Antibody side chains at a polar site on a DUF5776 domain

The site on this DUF5776 domain-containing protein from Lactobacillales posed a problem of mixed chemistry. Acidic and basic side chains lay among amides, tyrosines and exposed backbone, with little purely hydrophobic surface to cover. Such polar groups are well solvated, so a binder that displaces their water has to offer suitable partners in return.

Target sequence: VDSSDYTDGYYAVDKQNDDKYYRVIRHRGIVIYNSPIFDKKHAVGKIGSNSRIKVEKVVHYKGITRLYIGHGRYITANETWVNKE

Starting antibody Fv: VH: EVQLQESGPSLVKPSQTLSLTCSVTGDSVTNRAWSWIRKFPGNKLEYMGYIGYSGGTIYHPSLKSRISITRDTSKNQYYLQLNSVTTEDTATYYCASRNKQVWGAGTTVTVSS VL: DIVLTQSPATLSVTPGDSVSLSCRASQSVSGIVHWYQQKSHESPRLLIKYNSERSSGIPSRFSGSGSGTDFTLSINSVETEDFGMYFCQQRPNILSTFGGGTKLEIK

The two are predicted to dock like this:
Amino acid sequence: VDSSDYTDGYYAVDKQNDDKYYRVIRHRGIVIYNSPIFDKKHAVGKIGSNSRIKVEKVVHYKGITRLYIGHGRYITANETWVNKE
Amino acid sequence: EVQLQESGPSLVKPSQTLSLTCSVTGDSVTNRAWSWIRKFPGNKLEYMGYIGYSGGTIYHPSLKSRISITRDTSKNQYYLQLNSVTTEDTATYYCASRNKQVWGAGTTVTVSS
Amino acid sequence: DIVLTQSPATLSVTPGDSVSLSCRASQSVSGIVHWYQQKSHESPRLLIKYNSERSSGIPSRFSGSGSGTDFTLSINSVETEDFGMYFCQQRPNILSTFGGGTKLEIK
Repeated sequence: VDSSDYTDGYYAVDKQNDDKYYRVIRHRGIVIYNSPIFDKKHAVGKIGSNSRIKVEKVVHYKGITRLYIGHGRYITANETWVNKE
Repeated sequence: EVQLQESGPSLVKPSQTLSLTCSVTGDSVTNRAWSWIRKFPGNKLEYMGYIGYSGGTIYHPSLKSRISITRDTSKNQYYLQLNSVTTEDTATYYCASRNKQVWGAGTTVTVSS
Repeated sequence: DIVLTQSPATLSVTPGDSVSLSCRASQSVSGIVHWYQQKSHESPRLLIKYNSERSSGIPSRFSGSGSGTDFTLSINSVETEDFGMYFCQQRPNILSTFGGGTKLEIK
């Protein structure tokens, strides 16, 4: 799939998305950040592909969203990188 | 328990538009990503595309010029529209939950004069 | 494009035999595969999700294994109701692909 055809989005701030397990489906896994700001300074860990993670809530960040997983930690809310179960 | 049911015509003439409906029960159509998949004679499966949680769509490149997937939250349904069909579009069409790997029963569509 | 190659194309067995069905990806993508059984004129039935997790209600004689590019569905002691088509589906982060299928038939 060409990246120019990508029209996917992010999980919305909505109670139906909170307190749910999400499965990491991105081949290379995903990064855990200690801030909604996703840059090298805030990277604190990784979660491998095919791992499940409990998400406490979805939060807003600059026109998109992030998944809050507790203890000040955030991961991507990109619906093609994590699958809400 | 999520259940999906396809509906639409079983026969479509070449050059016409194929329109199918997937009725979803046991979950909200806005709560998940939803796919259309077809199985050709000879058992080859093709993933046609999906409509994501956000309402955005991703389509197989070979179909991008003539496919549309939409949804209607009030009816809890999502739809396939495939324009300008040919006999090579003859297949069994399935709707499926992308998130939960649950499929509908399928509906066979024949494209013939 | 990712190609999933299922082998063998046809597997003829007697009930009670144990078998393994192969699904090989042309390259490592998500590392995630689902396995389905499909009988004539029925919807695919999810057997194994996420490489090795049996779906609800699936008998323990079915198991899945593998990672990277090589995945296996195993059936210990095939039963008469197990005959039919088996498909693997890889789950990339955008579009899925399916293998060509393995037909499990009575010998």

All structures and all effects on binding described here came from computational prediction, and none was measured. Binder residues carry the label HC for the heavy chain or LC for the light chain, and residues without either label belong to the target. Numbering runs sequentially along each chain and follows no antibody scheme. Each mutant was compared with its parent, the best design up to that point.

The first replacement was HC Y53->L, in CDR-H2. The tyrosine rested against target Y11, A12 and N17, hydrogen bonded to N17, and bonded to E79 through its backbone. The mutant was predicted to bind about as well as the parent and was not carried forward. Leucine lay against Y11 and E79 and kept the backbone bond, but the pose shifted, costing HC S54 its bonds to E79 and HC N31 its backbone bond to K84. The altered contacts did not explain why these losses mattered so little.

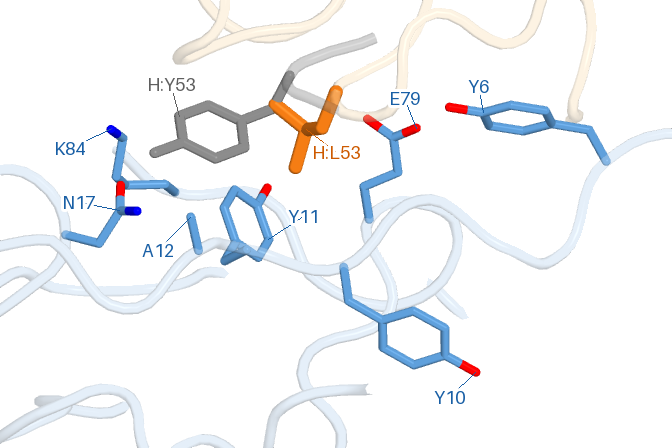
HC Y53->L near target Y11, A12, N17 and E79, with the old side chain in gray, the new one in orange and target residues in blue. Dashes in these pictures mark polar contacts in a single prediction; the discussion ignores those that don't recur across predictions.

HC S54->G removed the side chain of the neighbouring serine, which hydrogen bonded to target E79 through both its hydroxyl and its backbone. The result was a large predicted loss, and the parent stayed. No reliable pose emerged, so there were no new contacts to inspect. Glycine allows many more backbone conformations than serine, and it may have loosened the turn that presented this loop to E79.

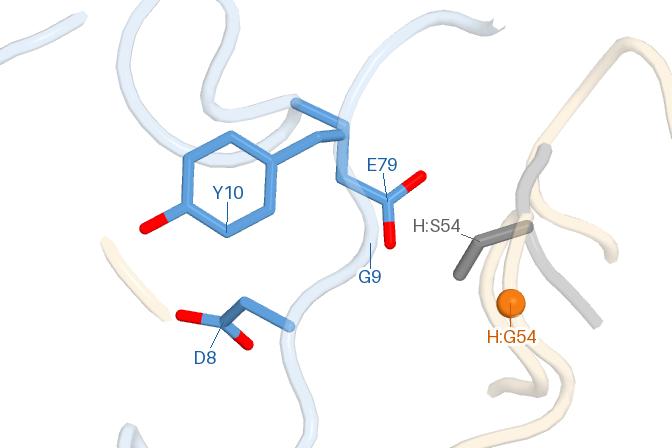
HC S54->G with target D8, G9, Y10 and E79.

In CDR-L2, LC Y50->E put a carboxylate in place of a tyrosine that lay against target R23 and N50 and hydrogen bonded to N83. This mutant was predicted to bind far worse and was dropped. Its position on the target could not be established with confidence. Although glutamate can pair with arginine, that possibility apparently did not make up for the broad ring surface it displaced.

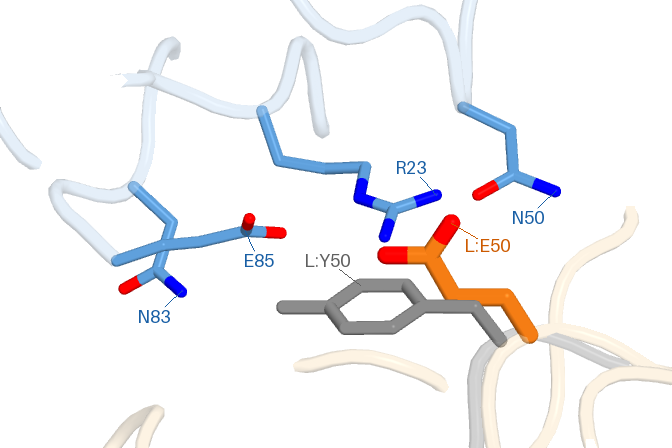
LC Y50->E laid onto the parent's pose, with target R23, N50, N83 and E85.

LC Y50->M offered a neutral, flexible side chain where the same tyrosine met R23, N50 and N83. A large predicted loss followed, and the tyrosine was retained. The binding pose was again uncertain. Hydrophobic character alone seemed insufficient here, perhaps because methionine lacks the flat, rigid face that suits packing against arginine and amide groups.

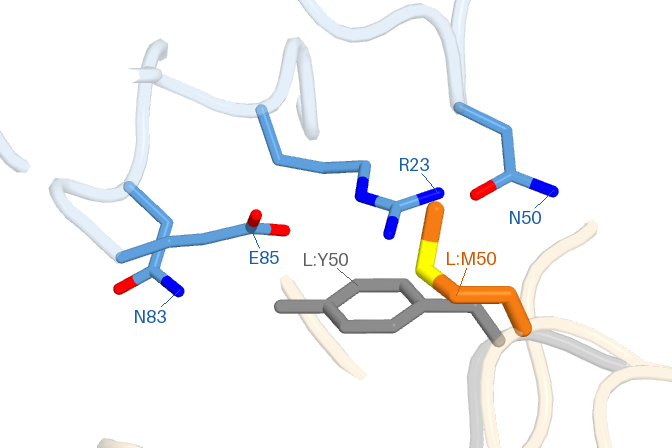
LC Y50->M with target R23, N50, N83 and E85.

HC R32->Y changed a CDR-H1 arginine that hydrogen bonded to the backbone of target K84 and E85, with its positive charge close to that of K84. The mutant was predicted to bind better and became the parent. Tyrosine gave up those bonds and packed against K84, while HC Y53 picked up contact with Y10 and a hydrogen bond to the backbone of A12. The gain probably reflected relief of charge repulsion together with a ring that could lie along the lysine, although one replacement could not separate these effects.

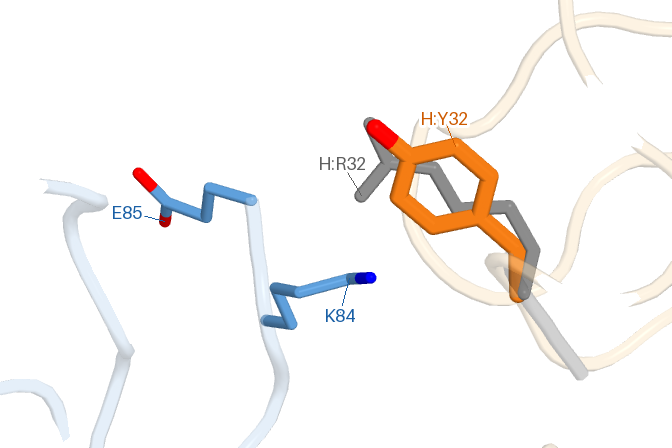
HC R32->Y beside target K84 and E85.

On the parent now carrying HC Y32, LC Y50->F removed the hydroxyl that bonded to target N83 and left the ring that met R23 and N50. Predicted binding was essentially unchanged, so the parent kept its tyrosine. Phenylalanine still covered R23 and N50, without the bond to N83. Set beside the glutamate and methionine mutants, this suggested that the aromatic ring supplied most of the position's value.

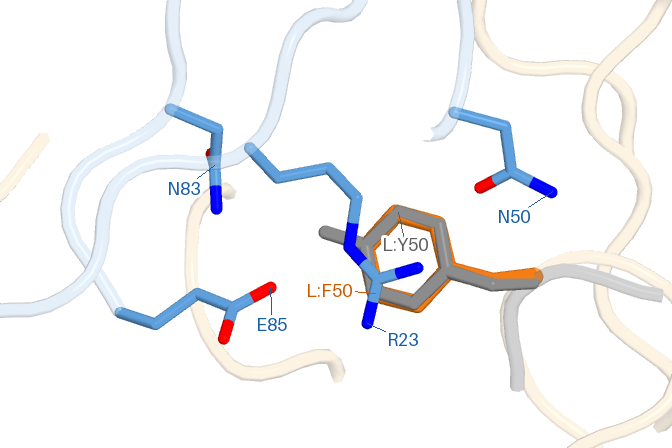
LC Y50->F with target R23, N50, N83 and E85.

HC S54->A took the hydroxyl from the serine whose side chain and backbone bonded to target E79. There was neither a clear predicted gain nor a loss, and the serine stayed. Alanine preserved the backbone bond to E79 and made contact with G9. The hydroxyl therefore looked dispensable, and the earlier glycine result was more plausibly due to losing the beta carbon and its restraint on the backbone.

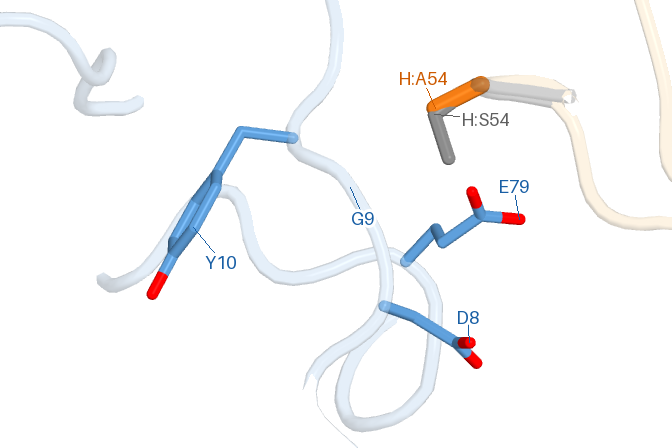
HC S54->A with target D8, G9, Y10 and E79.

In CDR-L3, LC L95->P replaced a leucine that touched V1, at the amino terminus of the target sequence. The mutant was predicted to bind worse and was set aside. Proline made no consistent contact with the target. The missing leucine contact may have contributed, as may proline's restriction of a loop that also held the interface residues LC R91 and LC I94.

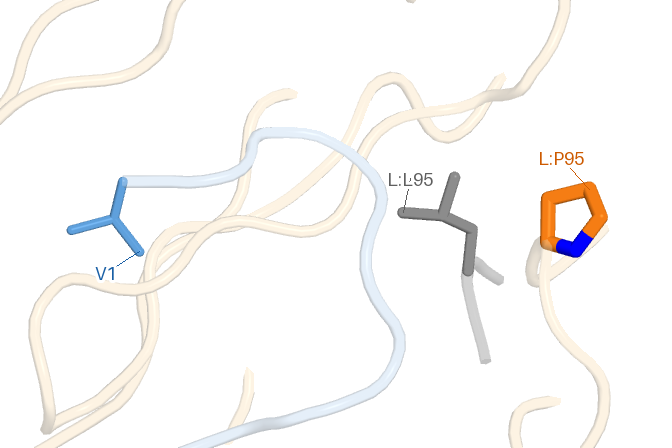
LC L95->P and target V1.

HC S54->L placed a larger, hydrophobic side chain at the serine that bonded to target E79. It brought a large predicted loss and was not kept. Leucine reached V1, S3, Y6 and A12 in a shifted pose, and HC T30 gained a hydrogen bond to Q16. However, the replaced residue no longer bonded to E79, and HC Y53 lost its contact with Y10 and its bonds to N17 and E79. The leucine apparently found room only by displacing the loop from its polar partners.

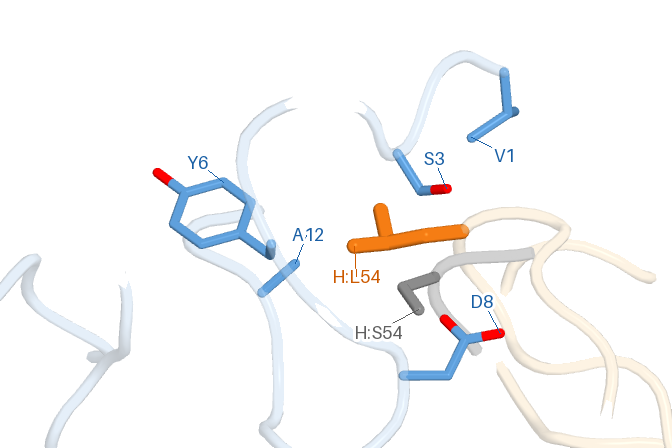
HC S54->L, with the parent binder laid onto the mutant's pose, near target V1, S3, Y6 and A12.

HC G52->Y added an aromatic side chain to a CDR-H2 glycine that only grazed target E79. This mutant was predicted to bind worse, leaving the parent in place. The tyrosine packed against G9 and E79, but HC Y53 and HC S54 lost their backbone bonds to E79, and HC Y53 also lost its bond to N17. The added bulk probably kept the loop from approaching closely.

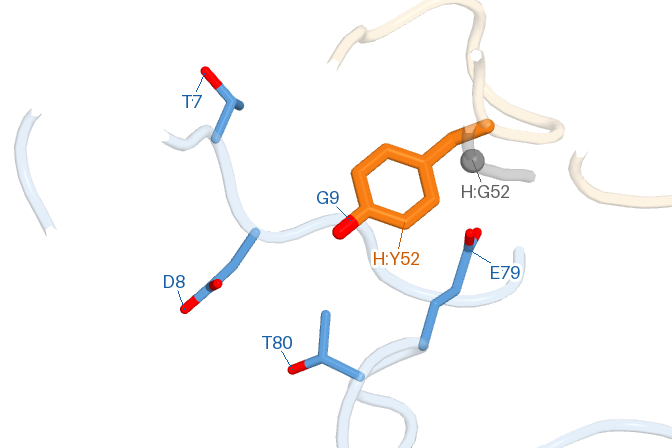
HC G52->Y with target T7, D8, G9, E79 and T80.

HC G52->R put a long, positively charged side chain at that same glycine on the edge of E79. The outcome was a predicted loss, and glycine was retained. Arginine merely brushed T7, G9 and E79, forming no salt bridge. HC T30 gained a backbone bond to Q16, but HC N31 lost its bond to Q16, and HC Y53 lost its Y10 contact and its N17 bond. Since two chemically different large residues both disturbed their neighbours, limited space seemed the likely cause.

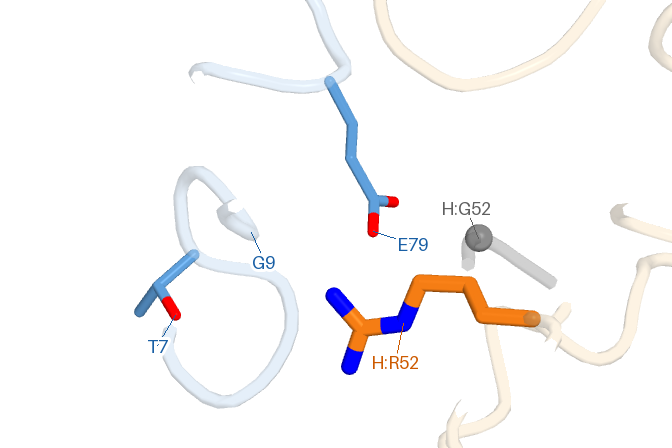
HC G52->R near target T7, G9 and E79.

LC E53->Q exchanged the CDR-L2 glutamate that formed a salt bridge with target R23 for its neutral amide. The mutant was predicted to bind far worse and was discarded. Glutamine made only marginal contact with R23. Because the two side chains are nearly the same size and shape, the result pointed to the negative charge as the important feature.

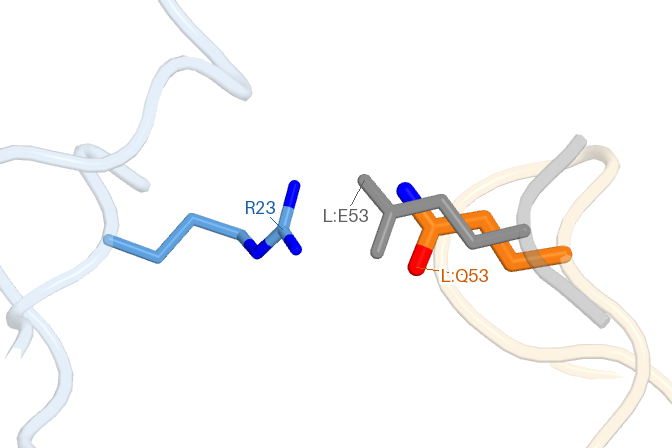
LC E53->Q and target R23.

HC S54->V introduced a beta-branched side chain in place of the serine bonded to target E79. The predicted loss was large, and the parent was unchanged. Valine made only glancing contact with V1, Y6 and A12, while HC Y53 lost its packing with Y10, its bond to the A12 backbone and its own backbone bond to E79. Taken together, the replacements here suggested a narrow size window, in which a small side chain steadied the turn and a branched one crowded it.

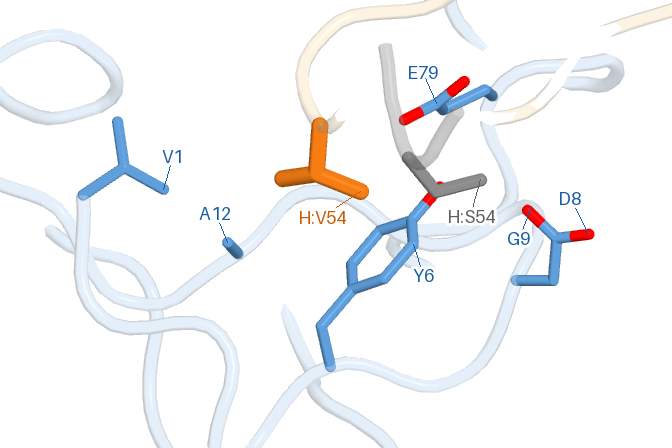
HC S54->V with target V1, Y6, A12 and E79.

In CDR-H3, HC N99->W replaced an asparagine that lay against target N83, bonded to it through side chain and backbone, and also bonded to the backbone of K84. The mutant was predicted to bind far worse and was not pursued. It yielded no trustworthy pose. An indole cannot reproduce the paired donor and acceptor of a small amide, and it may also have been too large for this closely fitted spot.

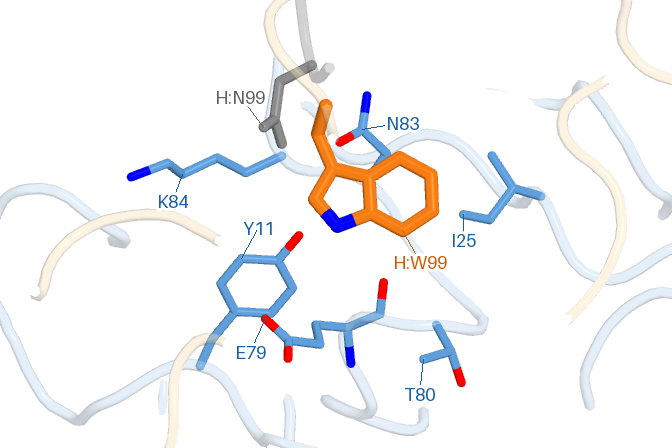
HC N99->W among target Y11, I25, E79, T80, N83 and K84.

HC N31->S shortened a CDR-H1 asparagine that, in the parent, touched and hydrogen bonded to target Q16 and bonded to K84 through its backbone. This gave a predicted gain, and the mutant became the parent. Serine kept the bonds to Q16 and K84 while giving up the packing against Q16, and LC N93 gained a hydrogen bond to the backbone of T80. The smaller residue may have let the Fv settle more favorably, though the local contacts alone did not account for the gain.

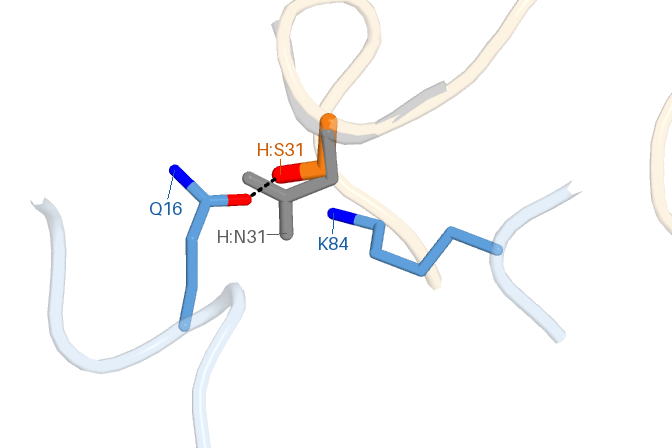
HC N31->S with target Q16 and K84.

With HC S31 and HC Y32 in place, LC Y50->V substituted a short, branched side chain for the tyrosine that met target R23, N50 and N83. The mutant was predicted to bind far worse, so the tyrosine remained. No pose could be assigned with confidence. Valine presumably lacked the reach and flat surface to cover R23 and N50, in keeping with the other nonaromatic replacements.

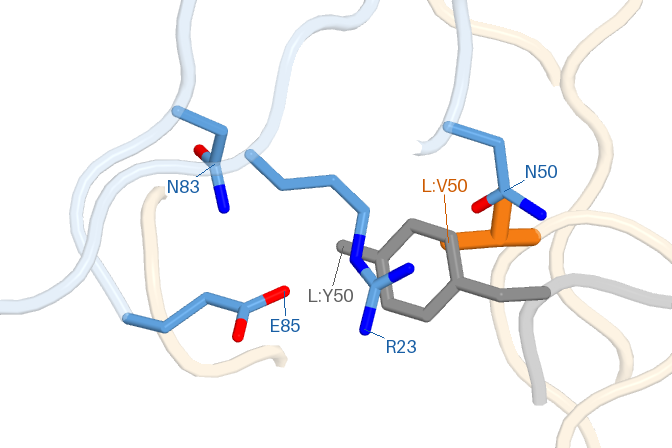
LC Y50->V with target R23, N50, N83 and E85.

LC S28->R lengthened and charged a CDR-L1 serine whose backbone hydrogen bonded to target H27. It produced a large predicted loss and was rejected. Arginine held no persistent contact with the target, and LC N93 lost its packing against I25 and its bond to the T80 backbone. A bulky cation may have been poorly suited to the target stretch containing R26 and H27, but this mutant could not distinguish size from charge.

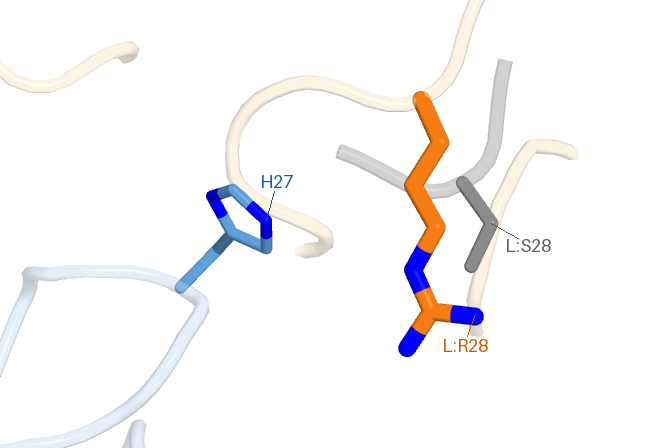
LC S28->R and target H27.

The best design overall carried HC R32->Y and HC N31->S. It was predicted to bind far better than the starting Fv, and its interface was modelled with confidence.

Final sequence: VH: EVQLQESGPSLVKPSQTLSLTCSVTGDSVTSYAWSWIRKFPGNKLEYMGYIGYSGGTIYHPSLKSRISITRDTSKNQYYLQLNSVTTEDTATYYCASRNKQVWGAGTTVTVSS VL: DIVLTQSPATLSVTPGDSVSLSCRASQSVSGIVHWYQQKSHESPRLLIKYNSERSSGIPSRFSGSGSGTDFTLSINSVETEDFGMYFCQQRPNILSTFGGGTKLEIK

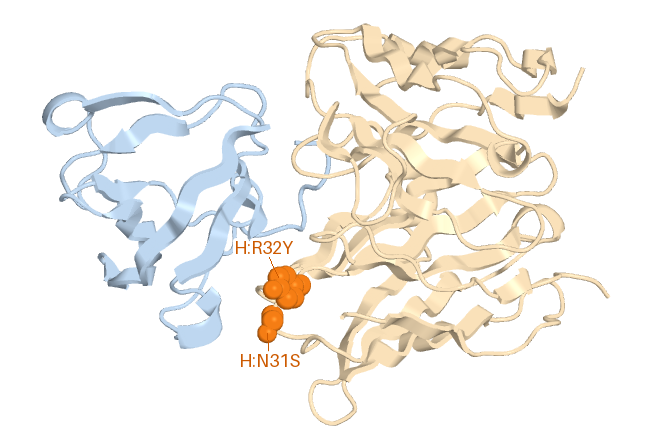
The whole final complex, with the target in pale blue, the binder in pale orange, and the side chains from HC N31->S and HC R32->Y as orange spheres.

On the heavy chain, the predictions favored a small hydrogen bonding residue at HC 31, facing target Q16, and a neutral aromatic in preference to arginine at HC 32, beside K84. They favored a compact CDR-H2 with its backbone close to E79, meaning glycine at HC 52 and serine or alanine at HC 54. HC Y53 covered Y10, Y11 and A12 and bonded to N17, although leucine was tolerated there in the starting design. At HC 99, asparagine's fit to N83 and the K84 backbone was strongly preferred to tryptophan.

On the light chain, the predictions favored meeting target R23 with both an aromatic ring at LC 50 and a negative charge at LC 53, and keeping LC S28 and LC L95. Other modelled contacts, including HC K64 with D5, HC I58 with Y6, LC I32 with I25 and LC R91 with N83, went untested. The changes to avoid, by these predictions, were bulk at HC 52 or HC 99, glycine or branched side chains at HC 54, a nonaromatic residue at LC 50, loss of the charge at LC 53, arginine at LC 28 and proline at LC 95.